# Side-chain replacements in a minibinder against a Salicibibacter MerR family regulator

The binder covered a mostly helical surface of a MerR family transcriptional regulator from Salicibibacter, where hydrophobic side chains lay beside several aspartates and the N-terminal loop. All structures and binding outcomes here came from computation, not measurement.

Target sequence: MPLFSIRIVKDLTDLTPRQIRYYESHGFVTPARTEGNQRLFSFADVDRLLDIKQLTERGINMAGIKEVFRDRAEQEEKQSKAERERIETKRLHEQLRWEALNNAHAHKASMIQGQIAHFFH

Starting binder, 89 residues: SLLEEIRDYIRRVEGYLEEVRGRASEEFVKELETHIAQLKELEKFYVEVKRKVKKGKLLKIKMKRIKKFLKVIQKLVSKHVKKIEKALS

In silico complex, binder last:
């Protein structure tokens, strides 16, 4: 959710508005626009600006920063895929356990009916 | 914990808003509502970070950032509250 003007982002990051606009022009952040065409940034945008600041302070150029973010996006996709697969496996185990419980319940009910029939004989 | 600090602060600002709603201008009320929305987004960001980053140096970096974000928003709220109180005095 984009909630922050560039003025607040300056306070959150200690970057100048000029630096923030520079990073936007290079595609590192894409803030939303108000009806008045003012930039609104999310916390994810601010967190990325801080990552850029840290990389720049280490002497990494814009091309290198783009590569760092590309590598991070690839790793996040791999982790997200692995997490989805783990969740699906857990759901399957829970479904199989529930089905086994229901099957045992149905068997027990059938046994009780047979005992009642014998009693009336 | 930092999450409880965020939640407690949201509750305090919400309580203050309700105390001044009928007395403060609509502009002041809207500004406080904007800050409450910002604080709620910070809470969501905290939860997301804790979900994605379990432990280590990266988690400490992210938590330090969230703590600074909270302090900046608190300063904005405090300044705005002072303006409201002056207008109501």
């Amino acid at each position: 959710m984009p909630l922050f003007s560039i003025r607040i982002v300056k306070d959150l990051t200690d970057l100048t508005p000029r630096q923030i606009r520079y990073y936007e022009s290079h595609g590192f952040v894409t803030p939303a626009r108000t009806e008045g065409n003012q930039r609104l940034f999310s916390f994810a945008d601010v967190d990325r600006l801080l990552d850029i600041k840290q990389l720049t302070e280490r002497g990494i150029n814009m091309a290198g920063i783009k590569e760092v973010f590309r590598d991070r996006a690839e790793q996040e996709e791999k982790q997200s895929k692995a997490e989805r697969e783990r969740i699906e496996t857990k759901r399957l185990h829970e479904q199989l356990r529930w089905e086994a419980l229901n099957n045992a319940h149905a068997h027990k009910a059938s046994m009780i009916q047979g005992q009642i029939a014998h009693f009336f004989h | 914990s930092l999450l409880e600090e965020i939640r407690d602060y949201i509750r305090r600002v919400e309580g203050y808003l309700e105390e001044v709603r009928g007395r403060a201008s609509e502009e002041f009320v809207k500004e406080l509502e904007t800050h409450i929305a910002q604080l709620k987004e910070l809470e969501k960001f905290y939860v997301e970070v804790k979900r994605k980053v379990k432990k280590g140096k990266l988690l400490k970096i992210k938590m330090k950032r969230i703590k600074k974000f909270l302090k900046v928003i608190q300063k904005l709220v405090s300044k705005h509250v002072k303006k409201i109180e002056k207008a109501l005095s």

The binder faced the target with its second and third helices. Each mutant was built on the template, meaning the best design so far, and compared with it.

## L to A at position 42, R to K at position 65

The first mutant shortened the binder's L42, which rested on target F43, and put lysine in place of R65, which touched target D47, L50, D51 and Q54. It ranked far worse and was dropped. No reliable binding mode emerged, so neither replacement could be singled out.

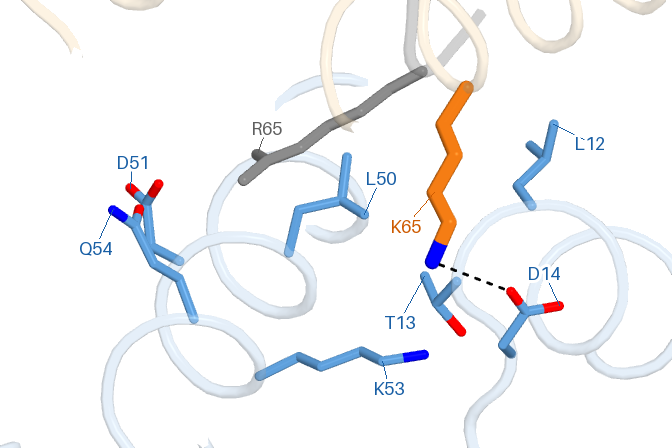
R to K at position 65, with the old side chain gray, the new one orange and target residues including L50, D51 and Q54 blue. Only one of the repeated predictions is pictured each time, with dashes for its possible hydrogen bonds; a bond that most other predictions lack is treated as absent in the text.

## E to I at position 41, R to V at position 65

Isoleucine replaced the binder's E41, which lay against target M1, L3 and F43, and valine replaced R65, the partner of target D47 and D51. The pair was predicted to diminish binding greatly. The binder shifted, with I41 touching only target F43 and V65 meeting target L12 and L50. Losing both salt bridges probably contributed.

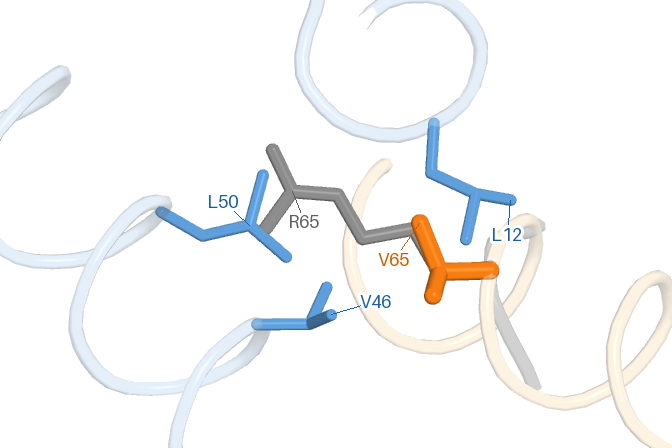
R to V at position 65 near target L12, V46 and L50, with the old binder laid onto the new pose.

## F to Y at position 45

Tyrosine added a hydroxyl to the binder's F45, whose ring sat against target F43 and D47. This mutant was predicted to bind better and became the template. Y45 kept both contacts and hydrogen-bonded to D47, although the binder's R65 lost its bond to target Q54. A ring with a polar edge seemed to suit this boundary between hydrophobic and acidic surface.

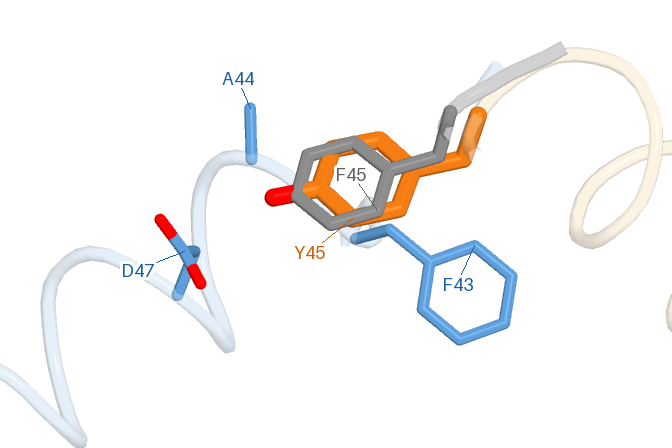
F to Y at position 45, with target F43, A44 and D47.

## R to H at position 65

In the Y45 template, histidine took the place of R65, which paired with target D47 and D51 and leaned on L50. The mutant ranked far worse. H65 still touched L50 and hydrogen-bonded to D47, but made neither salt bridge, presumably because histidine is shorter and mostly neutral. The binder's K62 picked up target D51, while contacts with target I8 and D11 disappeared.

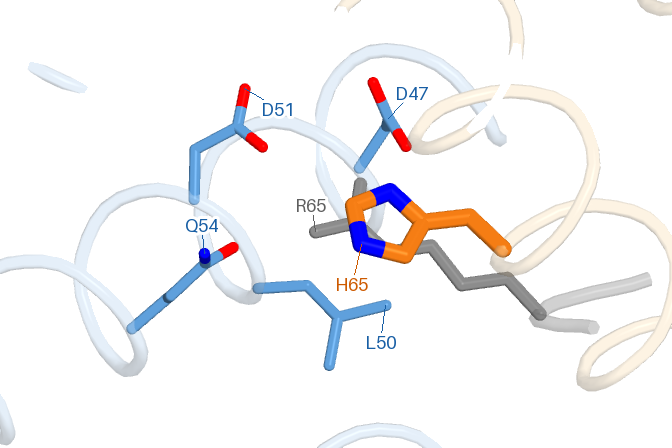
R to H at position 65, with target D47, L50, D51 and Q54.

## E to V at position 41, K to R at position 62

Valine replaced the binder's E41, next to target M1, L3 and F43, and arginine replaced K62, which formed a salt bridge with target D47. Together they were predicted to destabilize the complex severely. V41 lost L3. R62 bridged both D47 and D51 but approached the target's like-charged R72. The lost packing, the repulsion or both may have outweighed the extra bridge.

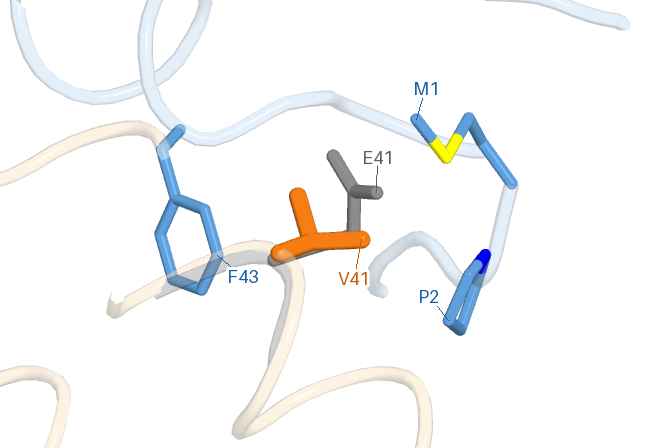
E to V at position 41 near target M1, P2 and F43, with the old binder superimposed on the new pose.

## Q to D at position 38

The binder's Q38, which touched target L3 and F4 and hydrogen-bonded to the L3 backbone, became aspartate. The result was predicted to bind worse. D38 reached only target P2, and the binder's Y45 let go of target D47. Despite some new contacts elsewhere, a short, charged side chain appeared poorly matched to this hydrophobic loop.

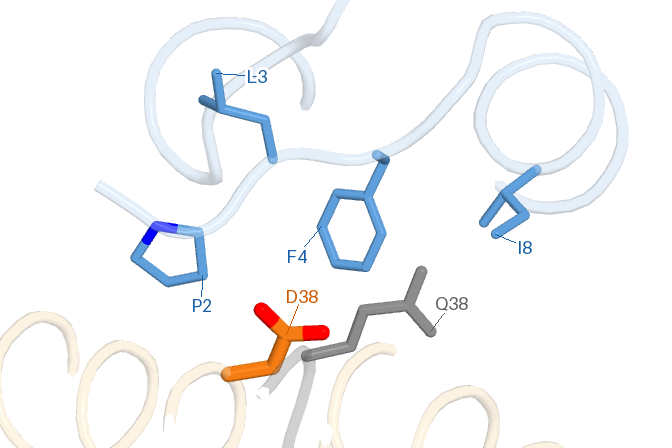
Q to D at position 38, with target P2, L3, F4 and I8.

## L to H at position 42, Y to F at position 45

Histidine replaced the binder's L42, on target F43, while Y45, on target F43 and D47, reverted to phenylalanine. This combination ranked far worse, and its placement on the target was uncertain. The reversion removed a hydroxyl that had helped earlier, and a polar ring beside F43 may have added to the cost.

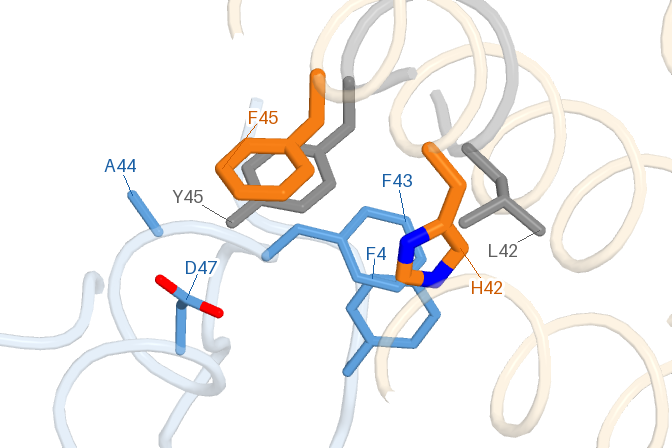
L to H at position 42 and Y to F at position 45, laid onto the earlier design's pose near target F4, F43, A44 and D47.

## E to L at position 41

Here the only change was leucine for the binder's E41, which contacted target M1, L3 and F43. It was predicted to diminish binding sharply. The binder moved, leaving L41 on target M1 and P2, away from L3 and F43. Hydrophobic neighbours apparently did not make a branched hydrocarbon a good substitute for glutamate.

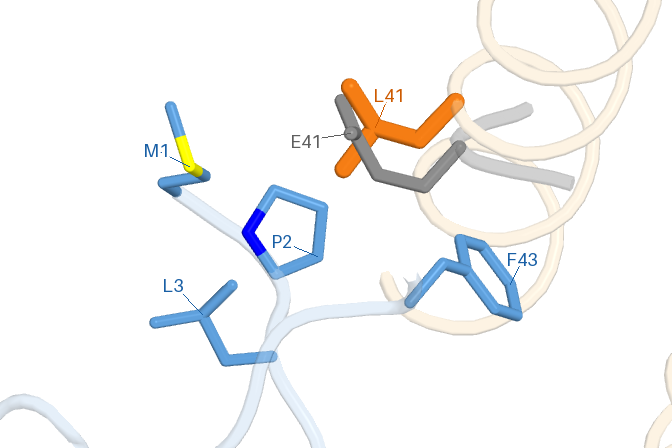
E to L at position 41, with target M1, P2, L3 and F43.

## Q to M at position 38, Y to W at position 45

Methionine replaced the binder's Q38, on target L3 and F4, and tryptophan replaced Y45, on target F43 and D47. The pair was predicted to boost binding, and both were carried forward in the new template. Each position gave up its hydrogen bond but kept its packing partners, and W45 also reached target A44. Better nonpolar coverage was a plausible reason, though the credit could not be divided.

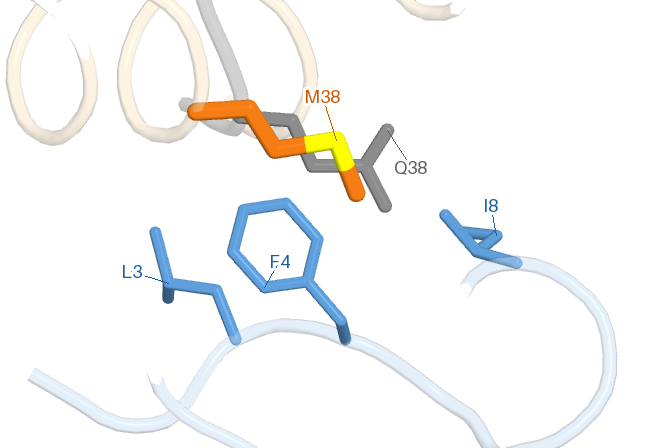
Q to M at position 38, with target L3, F4 and I8.

## E to K at position 26, V to L at position 47

The binder's E26 and V47, neither in lasting contact with the target, became lysine and leucine. The ranking hardly moved, and the template stayed. The new side chains also found no consistent partner, which probably explained why even a charge reversal mattered so little.

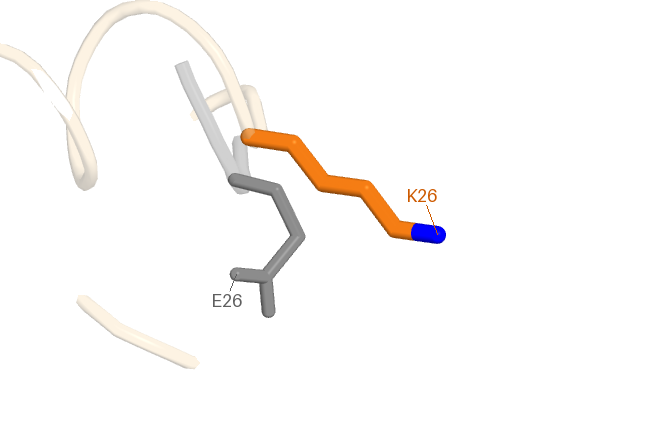
E to K at position 26, with no target residue near enough to draw.

## E to K at position 41

Lysine reversed the charge of the binder's E41, which in this template touched target M1, L3 and F43 and hydrogen-bonded to the M1 backbone. The mutant was predicted to bind far worse. K41 retained only its packing against M1. Lysine cannot accept a hydrogen bond as glutamate does, and its charge may have been unwelcome near the target's N-terminus.

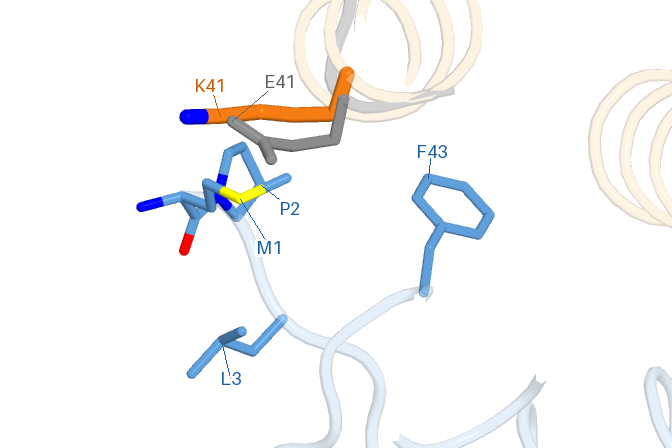
E to K at position 41, with target M1, P2, L3 and F43.

## M to F at position 38, R to H at position 65

Phenylalanine replaced the binder's M38, on target L3 and F4, and histidine replaced R65, which engaged target D47, L50, D51 and Q54. The mutant ranked far worse, with no dependable model of the complex. Histidine had already been costly here, but the rigid ring at position 38 could also have contributed.

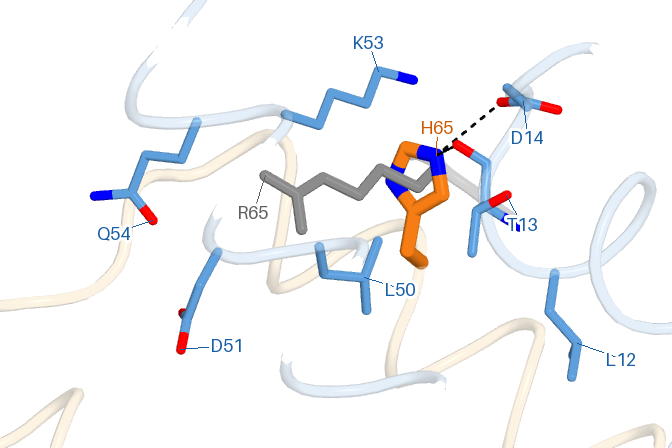
R to H at position 65, with target residues including L50, D51 and Q54.

## R to H at position 65, with M38 and W45 in place

Histidine was next tried alone in place of the binder's R65, with its links to target D47, D51 and Q54. It was predicted to destabilize the complex. H65 touched only target L50, pointing to the lost polar contacts as the cause. The setback was smaller than in the preceding mutant, suggesting that F38 had added harm there.

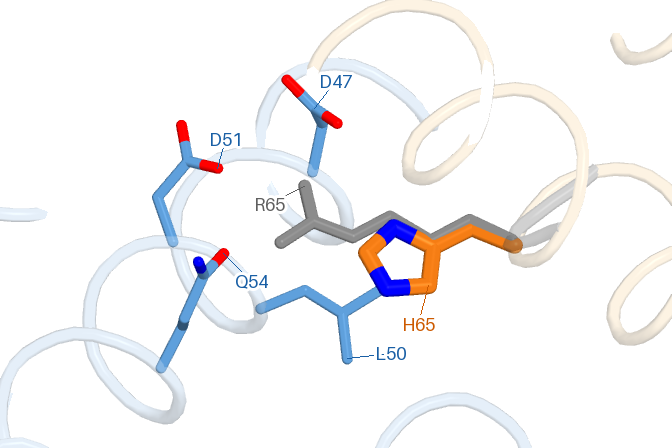
R to H at position 65, beside target D47, L50, D51 and Q54.

## K to H at position 68, K to E at position 86

The binder's K68, salt-bridged to target D14, became histidine, while K86, which had no regular target partner, became glutamate. Predicted binding was about the same, and neither was kept. H68 traded the bridge for packing on target L12 and hydrogen bonds to the D11 and L12 backbone, perhaps an even exchange. E86 made no persistent contact.

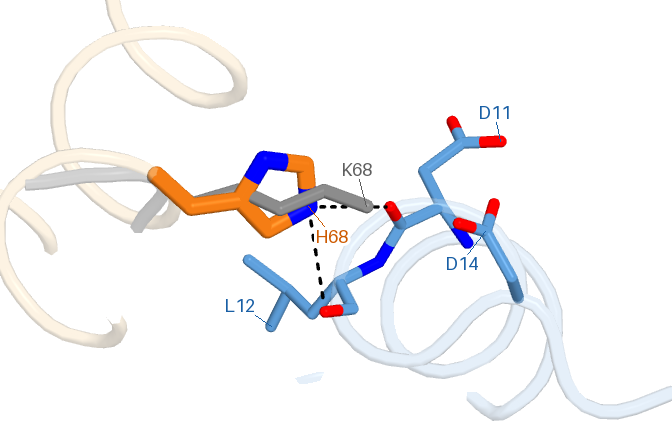
K to H at position 68, with target D11, L12 and D14.

## M to I at position 38

Isoleucine replaced the binder's M38, which lay across target L3 and F4. This mutant ranked worse. I38 touched the same residues, so its own contacts did not explain the drop. The binder's E41 did lose its hydrogen bond to target M1, possibly because the branched side chain altered the fit against the loop.

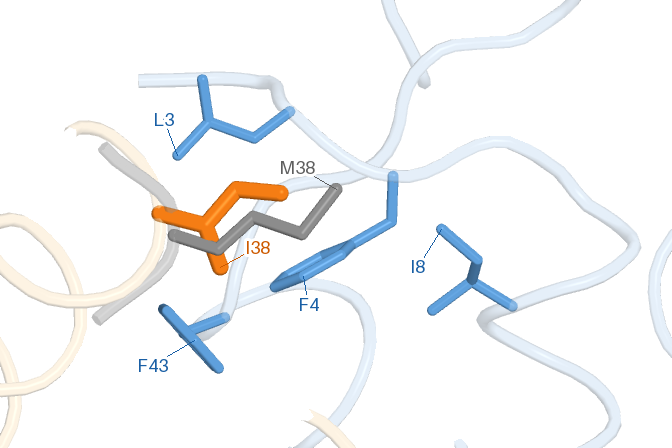
M to I at position 38, with target L3, F4, I8 and F43.

## K to H at position 68

Histidine alone replaced the binder's K68, the partner of target D14. The mutant ranked about level with the template and was not adopted. H68 hydrogen-bonded to the backbone of target L12, again suggesting that another polar contact could stand in for this salt bridge.

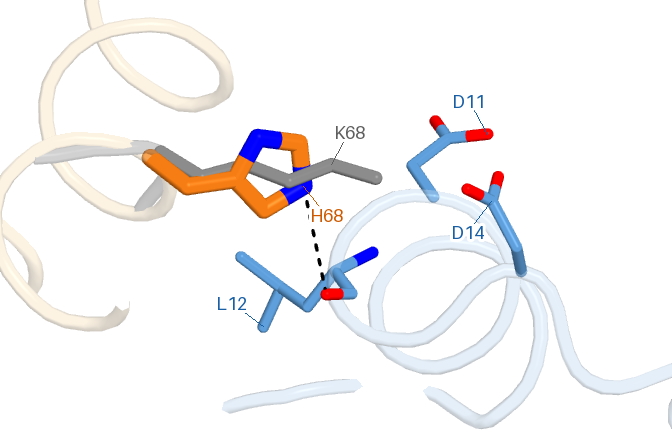
K to H at position 68, beside target D11, L12 and D14.

## The best design and what this target favored

The best design carried Q to M at position 38 and F to W at position 45, the latter by way of tyrosine. It ranked better than the start, and its interface was predicted with confidence.

Final sequence: SLLEEIRDYIRRVEGYLEEVRGRASEEFVKELETHIAMLKELEKWYVEVKRKVKKGKLLKIKMKRIKKFLKVIQKLVSKHVKKIEKALS

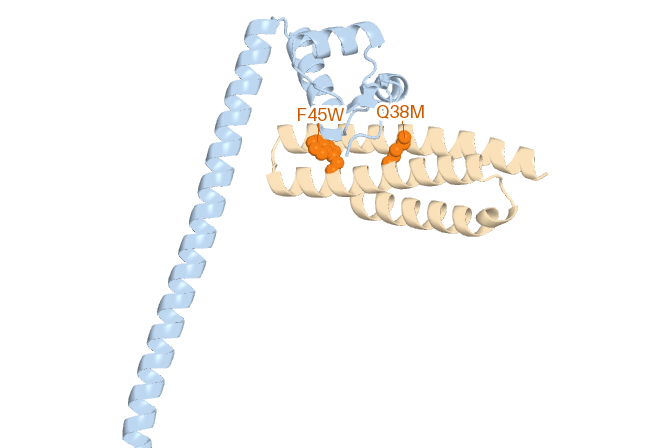
The whole final complex, with the target pale blue, the binder pale orange and the side chains that differ from the start as orange spheres.

The predictions favored a hydrophobic centre with particular polar groups around it. On the binder's second helix, that meant flexible M38 against target L3 and F4, L42 against target F43, and a large aromatic at position 45 across target F43, A44 and D47. Aspartate and isoleucine at position 38 ranked worse. Both mutants lacking L42 fared very poorly, although each carried a second replacement. On the third helix, F69, V72 and L76 supplied further packing but were never varied.

Two charged binder residues looked especially worth keeping: E41 at the target's N-terminal loop, and R65 spanning target D47 and D51. Every mutant that altered either ranked worse, with single replacements arguing directly against leucine or lysine at position 41 and histidine at position 65. The binder's K62 also paired with target D47, while position 68 tolerated lysine or histidine. Overall, the predictions favored extending nonpolar coverage while leaving E41 and R65 in place.